Design review of a minibinder against a DUF721 domain-containing protein

The starting design was an 89-residue, four-helix minibinder set against a DUF721 domain-containing protein from Acidimicrobiia. All structures here were computed, and every binding outcome is a prediction drawn from a modeled interface, not a measurement.

Target sequence: MTVSAGDEPIELADALERVLGSLGAPPADLLSTVFHRWEEVVGADVARHCRPAAVEGDRLVIVASDSMWASEVRWLAEQVLERVNELSSTDRLTSIAVRVRPVAD

Starting binder sequence: SSILRILINALKRIIRERLSPEEAEEAVSLLDKGIERQERKGEIEKADKEAKKAEKAAEEMEYYFPMNPEERVLFSLQILLAALRRANQ

Backbone model:
Amino acid sequence: MTVSAGDEPIELADALERVLGSLGAPPADLLSTVFHRWEEVVGADVARHCRPAAVEGDRLVIVASDSMWASEVRWLAEQVLERVNELSSTDRLTSIAVRVRPVAD
Amino acid sequence: SSILRILINALKRIIRERLSPEEAEEAVSLLDKGIERQERKGEIEKADKEAKKAEKAAEEMEYYFPMNPEERVLFSLQILLAALRRANQ
Repeated sequence: MTVSAGDEPIELADALERVLGSLGAPPADLLSTVFHRWEEVVGADVARHCRPAAVEGDRLVIVASDSMWASEVRWLAEQVLERVNELSSTDRLTSIAVRVRPVAD
Repeated sequence: SSILRILINALKRIIRERLSPEEAEEAVSLLDKGIERQERKGEIEKADKEAKKAEKAAEEMEYYFPMNPEERVLFSLQILLAALRRANQ
């Protein structure tokens, strides 16, 4: 009879999450919210003109198609941060950085 | 299955550079166990497909936001993690 305590198989996703967490990477729920639920965060109109680029520690980097949309998302920054943190059940993000670039097609 | 292996090996290198030897050994062991589990489930090819998508997403994002090689690896792995979590739902 073999006692199996603490040796249960670990899923690849669980291993990655623990390792990435040790390196300071954002939680998977935060990444999923930002990169896969962006329209829920910012709404359809903003989502057509702005995209998330990265999560750097506690900062969300957003790329906007032009300076008008960059100004708009900067104006909405508090709401964006609150929405991401709410949807991902975190309080990790505290700021945004917005860059202006043409959207590649 | 080469993209998944490339990313995992790169992650192991980052681990050894940034964590203590004890922490790095534990982290590498966890990754090896996770890969072994994926292989036993017959799902390594599916995981590799998600890794390829993550690399493509990272390449597209680098056009907008330059990343050094380490940042690129970590970004790709963050995307892969999110994808694997969705697949396990």

Binder helices 1, 2 and 4 gathered around the target helix running from Leu12 to Leu23, covering its hydrophobic side chains and forming salt bridges at the edges. Helix 4 also reached target Phe35 and His36, while helix 3 and the following loop lay against the target's strands. Each step changed the template, meaning the best design so far.

Step 1 combined M61Q, P66D and R85M, and the modeled complex seemed just as tightly bound. Binder Gln61 kept methionine's contact with target Ala53, while Asp66 lost proline's faint touch on target Arg99. Binder Met85 lay against target Ala13 and Ala28, giving up arginine's salt bridges to Asp14 and Glu17. Those bridges may have been dispensable, though the other changes could have masked a cost. The template stayed as it was.

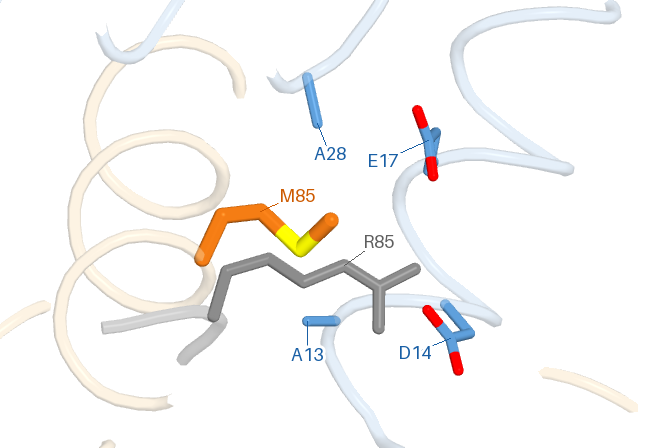
R85M is shown with the old side chain in gray, the new one in orange, and target Ala13, Asp14, Glu17 and Ala28 in blue. Dashes in these pictures mark polar contacts in a single prediction; the text counts only contacts that most of the models share.

In step 2, the L81Q variant's affinity was estimated to be close to the template's. Like leucine, the glutamine rested on target Ala13 and Glu17, but it traded Ala28 for Leu16. Its methylene groups may have replaced enough of leucine's packing. The change was not kept.

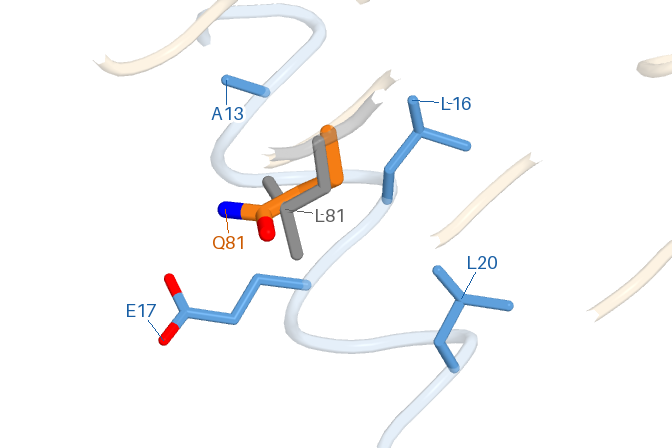
L81Q is shown near target Ala13, Leu16, Glu17 and Leu20, with the old binder laid onto the new pose.

In step 3, A57E was predicted to be neutral for binding. The alanine on binder helix 3 had made no lasting contact, and the longer glutamate only grazed target Phe35 and His36. The template was unchanged.

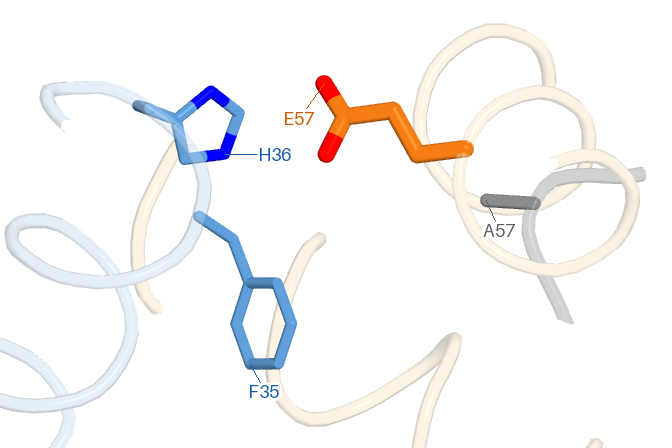
A57E is shown with target Phe35 and His36.

After L31W, F65N and I79D in step 4, computed binding was on par with the template's. Binder Trp31 kept target Leu16 but exchanged Ala15 and Val19 for Leu12. Binder Asn65 replaced aromatic packing on target Glu56, Val61 and Arg99 with a hydrogen bond to Arg99 and contact with Ala53 and Val63. Binder Asp79 left target Phe35 to hydrogen-bond with His36. New polar bonds may have offset lost packing, and none of the changes was retained.

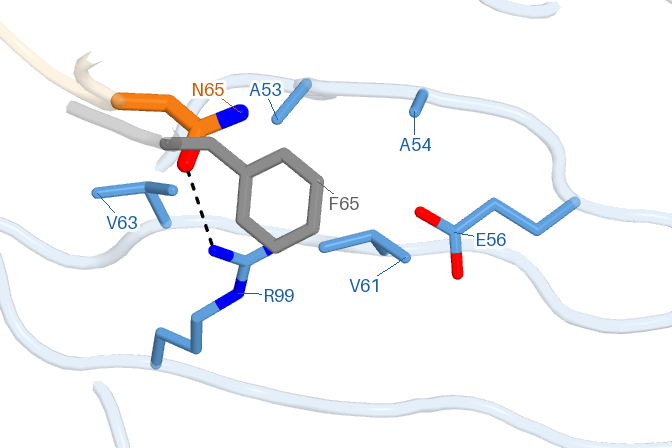
F65N is shown with target Ala53, Glu56, Val61, Val63 and Arg99.

In step 5, the modeled complex bearing M61Q alone was likely no different in strength from the template's. Glutamine still packed against target Ala53 and added hydrogen bonds to the backbone of Pro52 and Ala53. These perhaps only repaid the cost of taking an amide out of water, and the template stood.

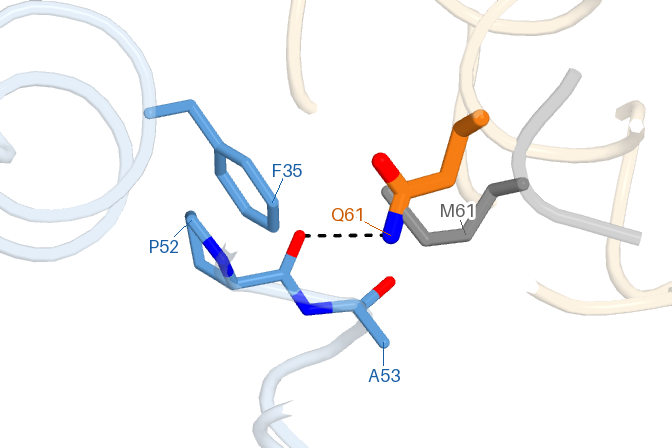
M61Q is shown with target Phe35, Pro52 and Ala53.

With R86E in step 6, the predicted complex seemed as tightly bound as before. The arginine on binder helix 4 had leaned on target His36, whereas glutamate merely brushed Ser32 and His36. The charge reversal was not adopted.

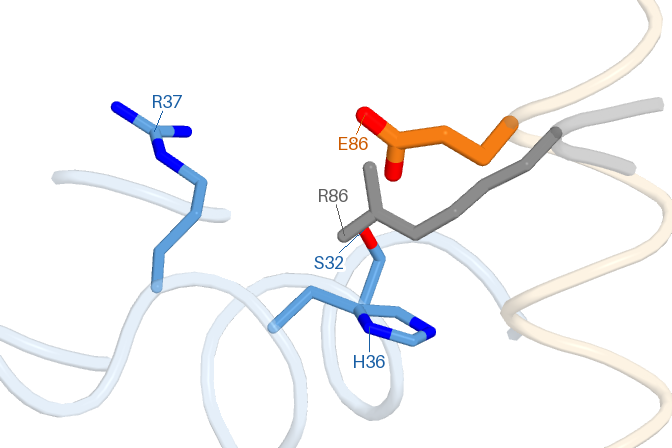
R86E is shown with target Ser32, His36 and Arg37.

Step 7 joined A57E, M61Q and Q78G, and affinity was estimated to be higher than the template's. Binder Glu57, unlike alanine, packed against and hydrogen-bonded to target His36, while position 61 shifted from target Ala53 to Phe35. Binder Gln78 had pressed on target Pro26 and Leu31, but glycine hardly met that surface. Since the other two changes had each been neutral alone, removing this side chain may have let them settle into place, although Q78G was not tested separately. This variant became the template.

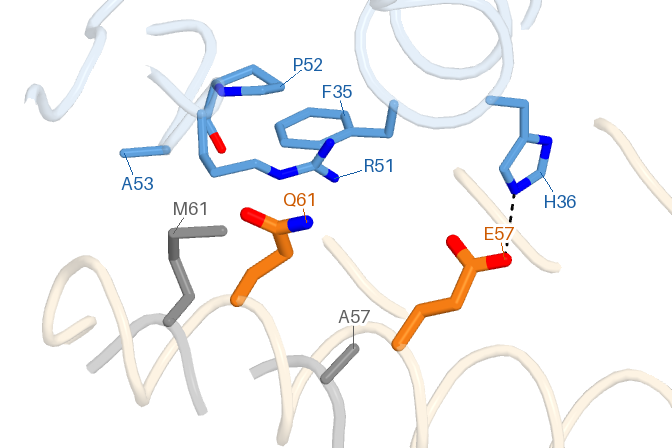
M61Q and A57E are shown with target Phe35, His36, Arg51, Pro52 and Ala53.

In step 8, G78K was predicted to be unfavorable for binding. Lysine reached target Ala25, Pro26 and Leu31, making more contact than glycine had. However, binder Glu57 lost its hydrogen bond to target His36, and binder Gln61 and Leu81 came off target Phe35 and Leu16, respectively. A long side chain here may have propped the surfaces apart, and glycine stayed.

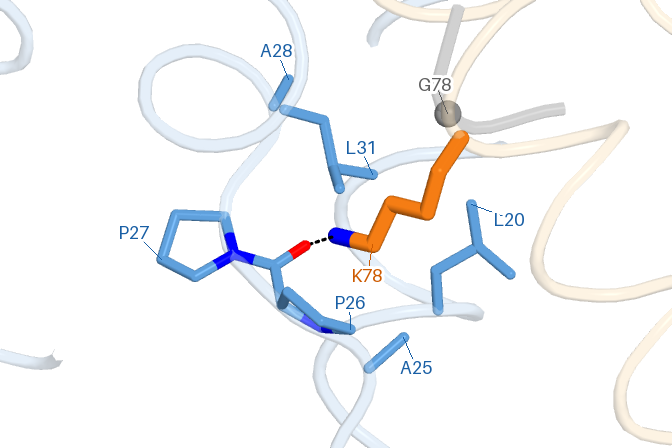
G78K is shown with target Leu20, Ala25, Pro26, Ala28 and Leu31.

After R18L, L30M and F75T in step 9, computed binding was worse than the template's. Binder Leu18 and Met30 preserved the earlier contacts with target Leu23 and Arg18, respectively. Binder Thr75 lost the ring's packing on target Phe35, and the bond from binder Glu57 to target His36 disappeared. The missing ring is a plausible cause, but it was not isolated. All three changes were dropped.

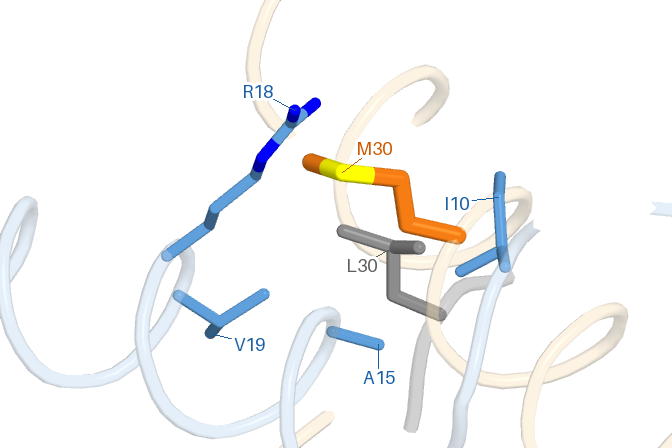
L30M is shown with target Ile10, Ala15, Arg18 and Val19.

In step 10, the modeled complex bearing N88T was likely neither tighter nor looser than the template's. Neither side chain, near the binder's C-terminus, held any steady contact with the target. Asparagine remained.

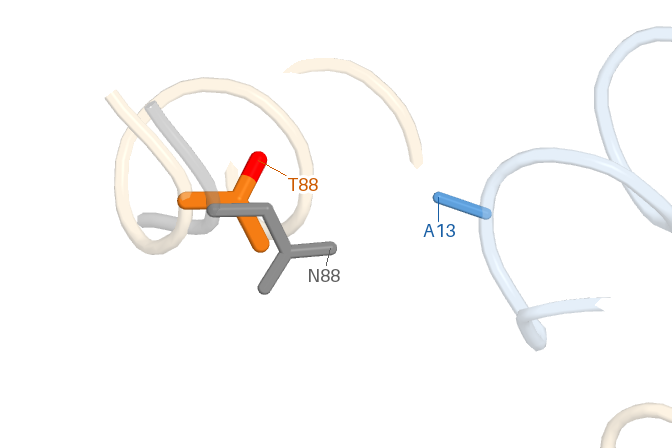
N88T is shown with target Ala13.

With R86E in step 11, the modeled complex seemed more tightly bound. Arginine and glutamate both hydrogen-bonded to target Ser32, so the local contacts did not explain the gain. Farther away, binder Leu30 picked up target Ile10. The same change had been neutral in the starting design, suggesting that its value depended on the changes from step 7. It entered the template.

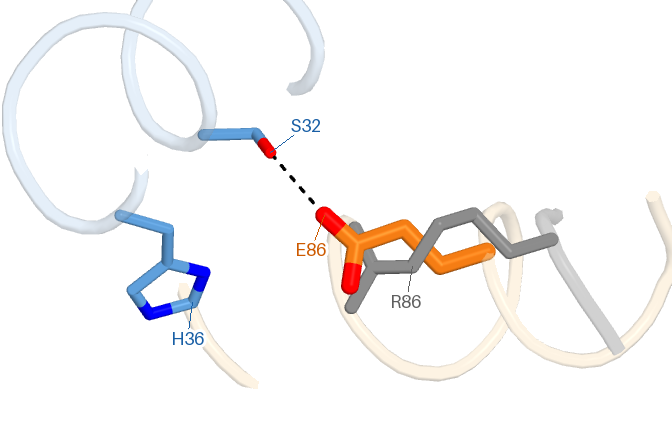
R86E is shown with target Ser32 and His36.

In step 12, the F75Y variant's affinity was estimated to be lower than the template's. Either ring lay against target Phe35, but with tyrosine, binder Glu57 lost its hydrogen bond to target His36. The added hydroxyl may have fitted poorly and disturbed that neighboring contact. Phenylalanine was kept.

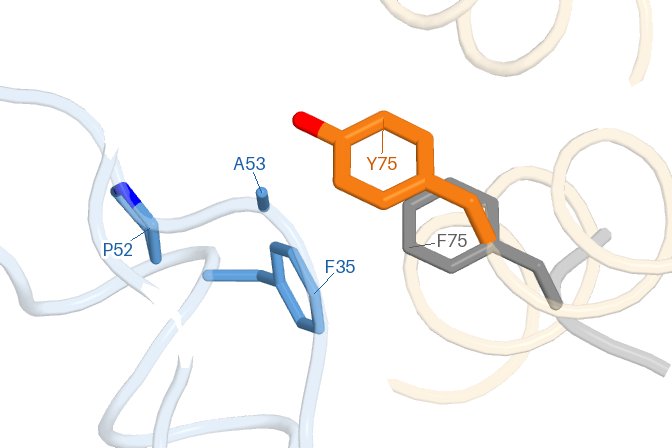
F75Y is shown with target Phe35, Pro52 and Ala53.

In step 13, Q61M was computed to be unfavorable for binding. In this template, glutamine hydrogen-bonded to target Arg51 and the backbone of Pro52 and Ala53. Methionine packed against target Phe35 and Ala53 but had no amide to make those bonds, which probably contributed to the loss. Binder Glu86 also lost its bond to target Ser32. Glutamine stayed.

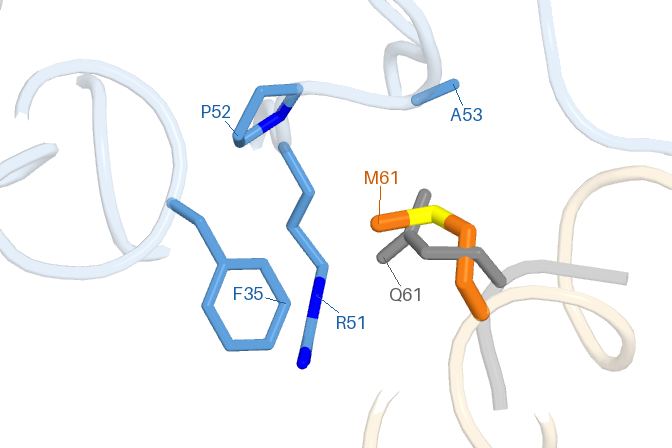
Q61M is shown with target Phe35, Arg51, Pro52 and Ala53.

After A83R in step 14, predicted binding was far better than the template's. The alanine on binder helix 4 had no stable contact, and arginine only skimmed target His36, too little to explain so large a gain. Elsewhere, binder Gln61 moved its packing from target Phe35 to Ala53, and binder Tyr64 and Leu81 gained target Val103 and Leu20, respectively. The effect may therefore have been indirect. The change was carried forward.

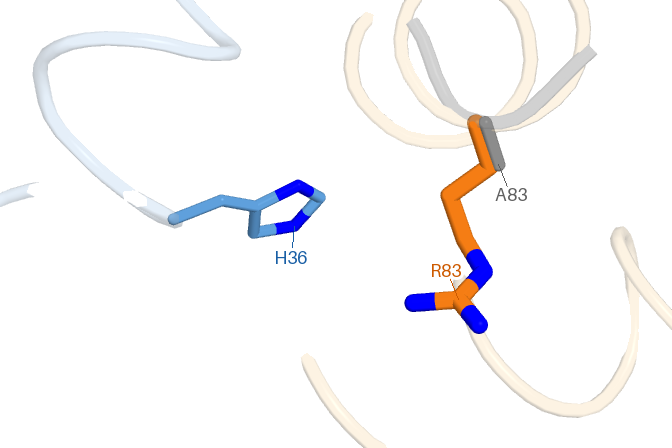
A83R is shown with target His36.

In step 15, the modeled complex bearing K33F was likely about as tight as the template's. The lysine on binder helix 2 had rested on target Ile10, which phenylalanine scarcely reached, so the extra hydrophobic surface apparently went unused. The change was set aside.

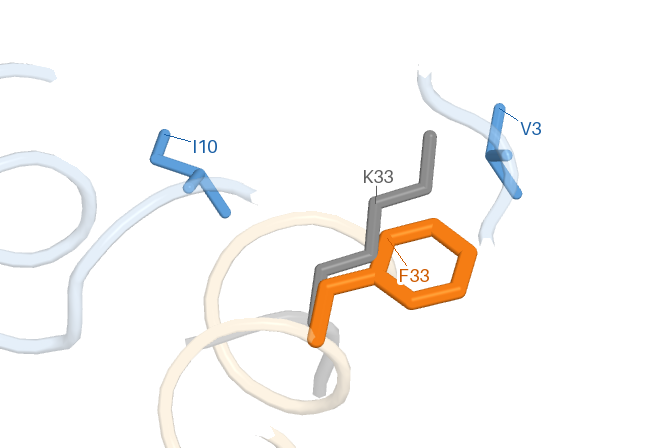
K33F is shown with target Val3 and Ile10.

With Q61M in step 16, the predicted complex seemed far more loosely bound. Methionine lay on target Phe35, giving up glutamine's packing on Ala53 and its hydrogen bonds to the Pro52 and Ala53 backbone. Binder Glu57 and Leu81 also lost packing on target His36 and Leu20, respectively. The amide, neutral at the start, appeared to matter once the surrounding interface had changed, and it was retained.

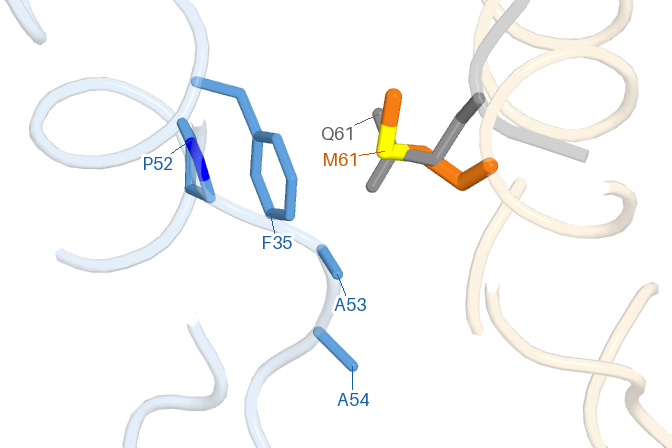
Q61M is shown with target Phe35, Pro52, Ala53 and Ala54.

The best design was the template from step 14, carrying A57E, M61Q, Q78G, A83R and R86E. It was predicted to bind far better than the start, with a confidently modeled interface.

Final binder sequence: SSILRILINALKRIIRERLSPEEAEEAVSLLDKGIERQERKGEIEKADKEAKKAEKEAEEQEYYFPMNPEERVLFSLGILLARLREANQ

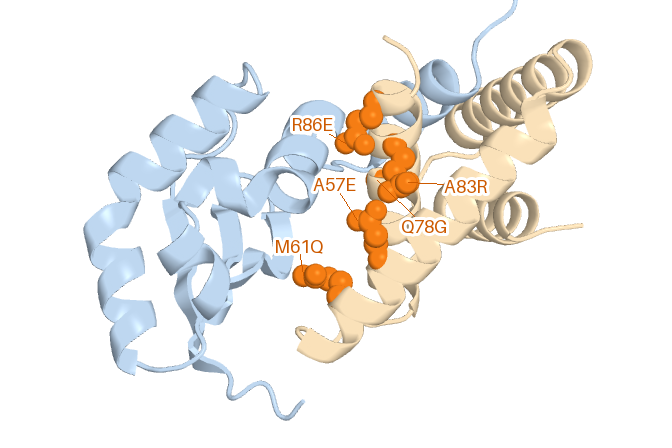
The final complex is shown with the target in pale blue, the binder in pale orange and the changed side chains as orange spheres.

The predictions favor a hydrophobic cradle for target Leu12, Leu16, Val19, Leu20 and Leu23, supplied here by binder residues including Leu11, Ile14, Leu31, Leu77, Leu80, Leu81 and Leu84. At its rim, binder Arg37 and Lys41 paired with target Glu11, and binder Arg85 with target Asp14 and Glu17, though none of these bridges was shown to be necessary.

Beyond that cradle, they favor a binder with phenylalanine at 75 against target Phe35, glutamates at 57 and 86 bonding to target His36, glutamine at 61 bonding to the backbone of target Pro52 and Ala53, glycine at 78 and arginine at 83. These are best treated as a set, since the changes at 57, 61 and 86 were each neutral in the starting design. Once that set is in place, the predictions argue against methionine at 61, and they also disfavored lysine at 78, tyrosine at 75 and, less certainly, threonine at 75.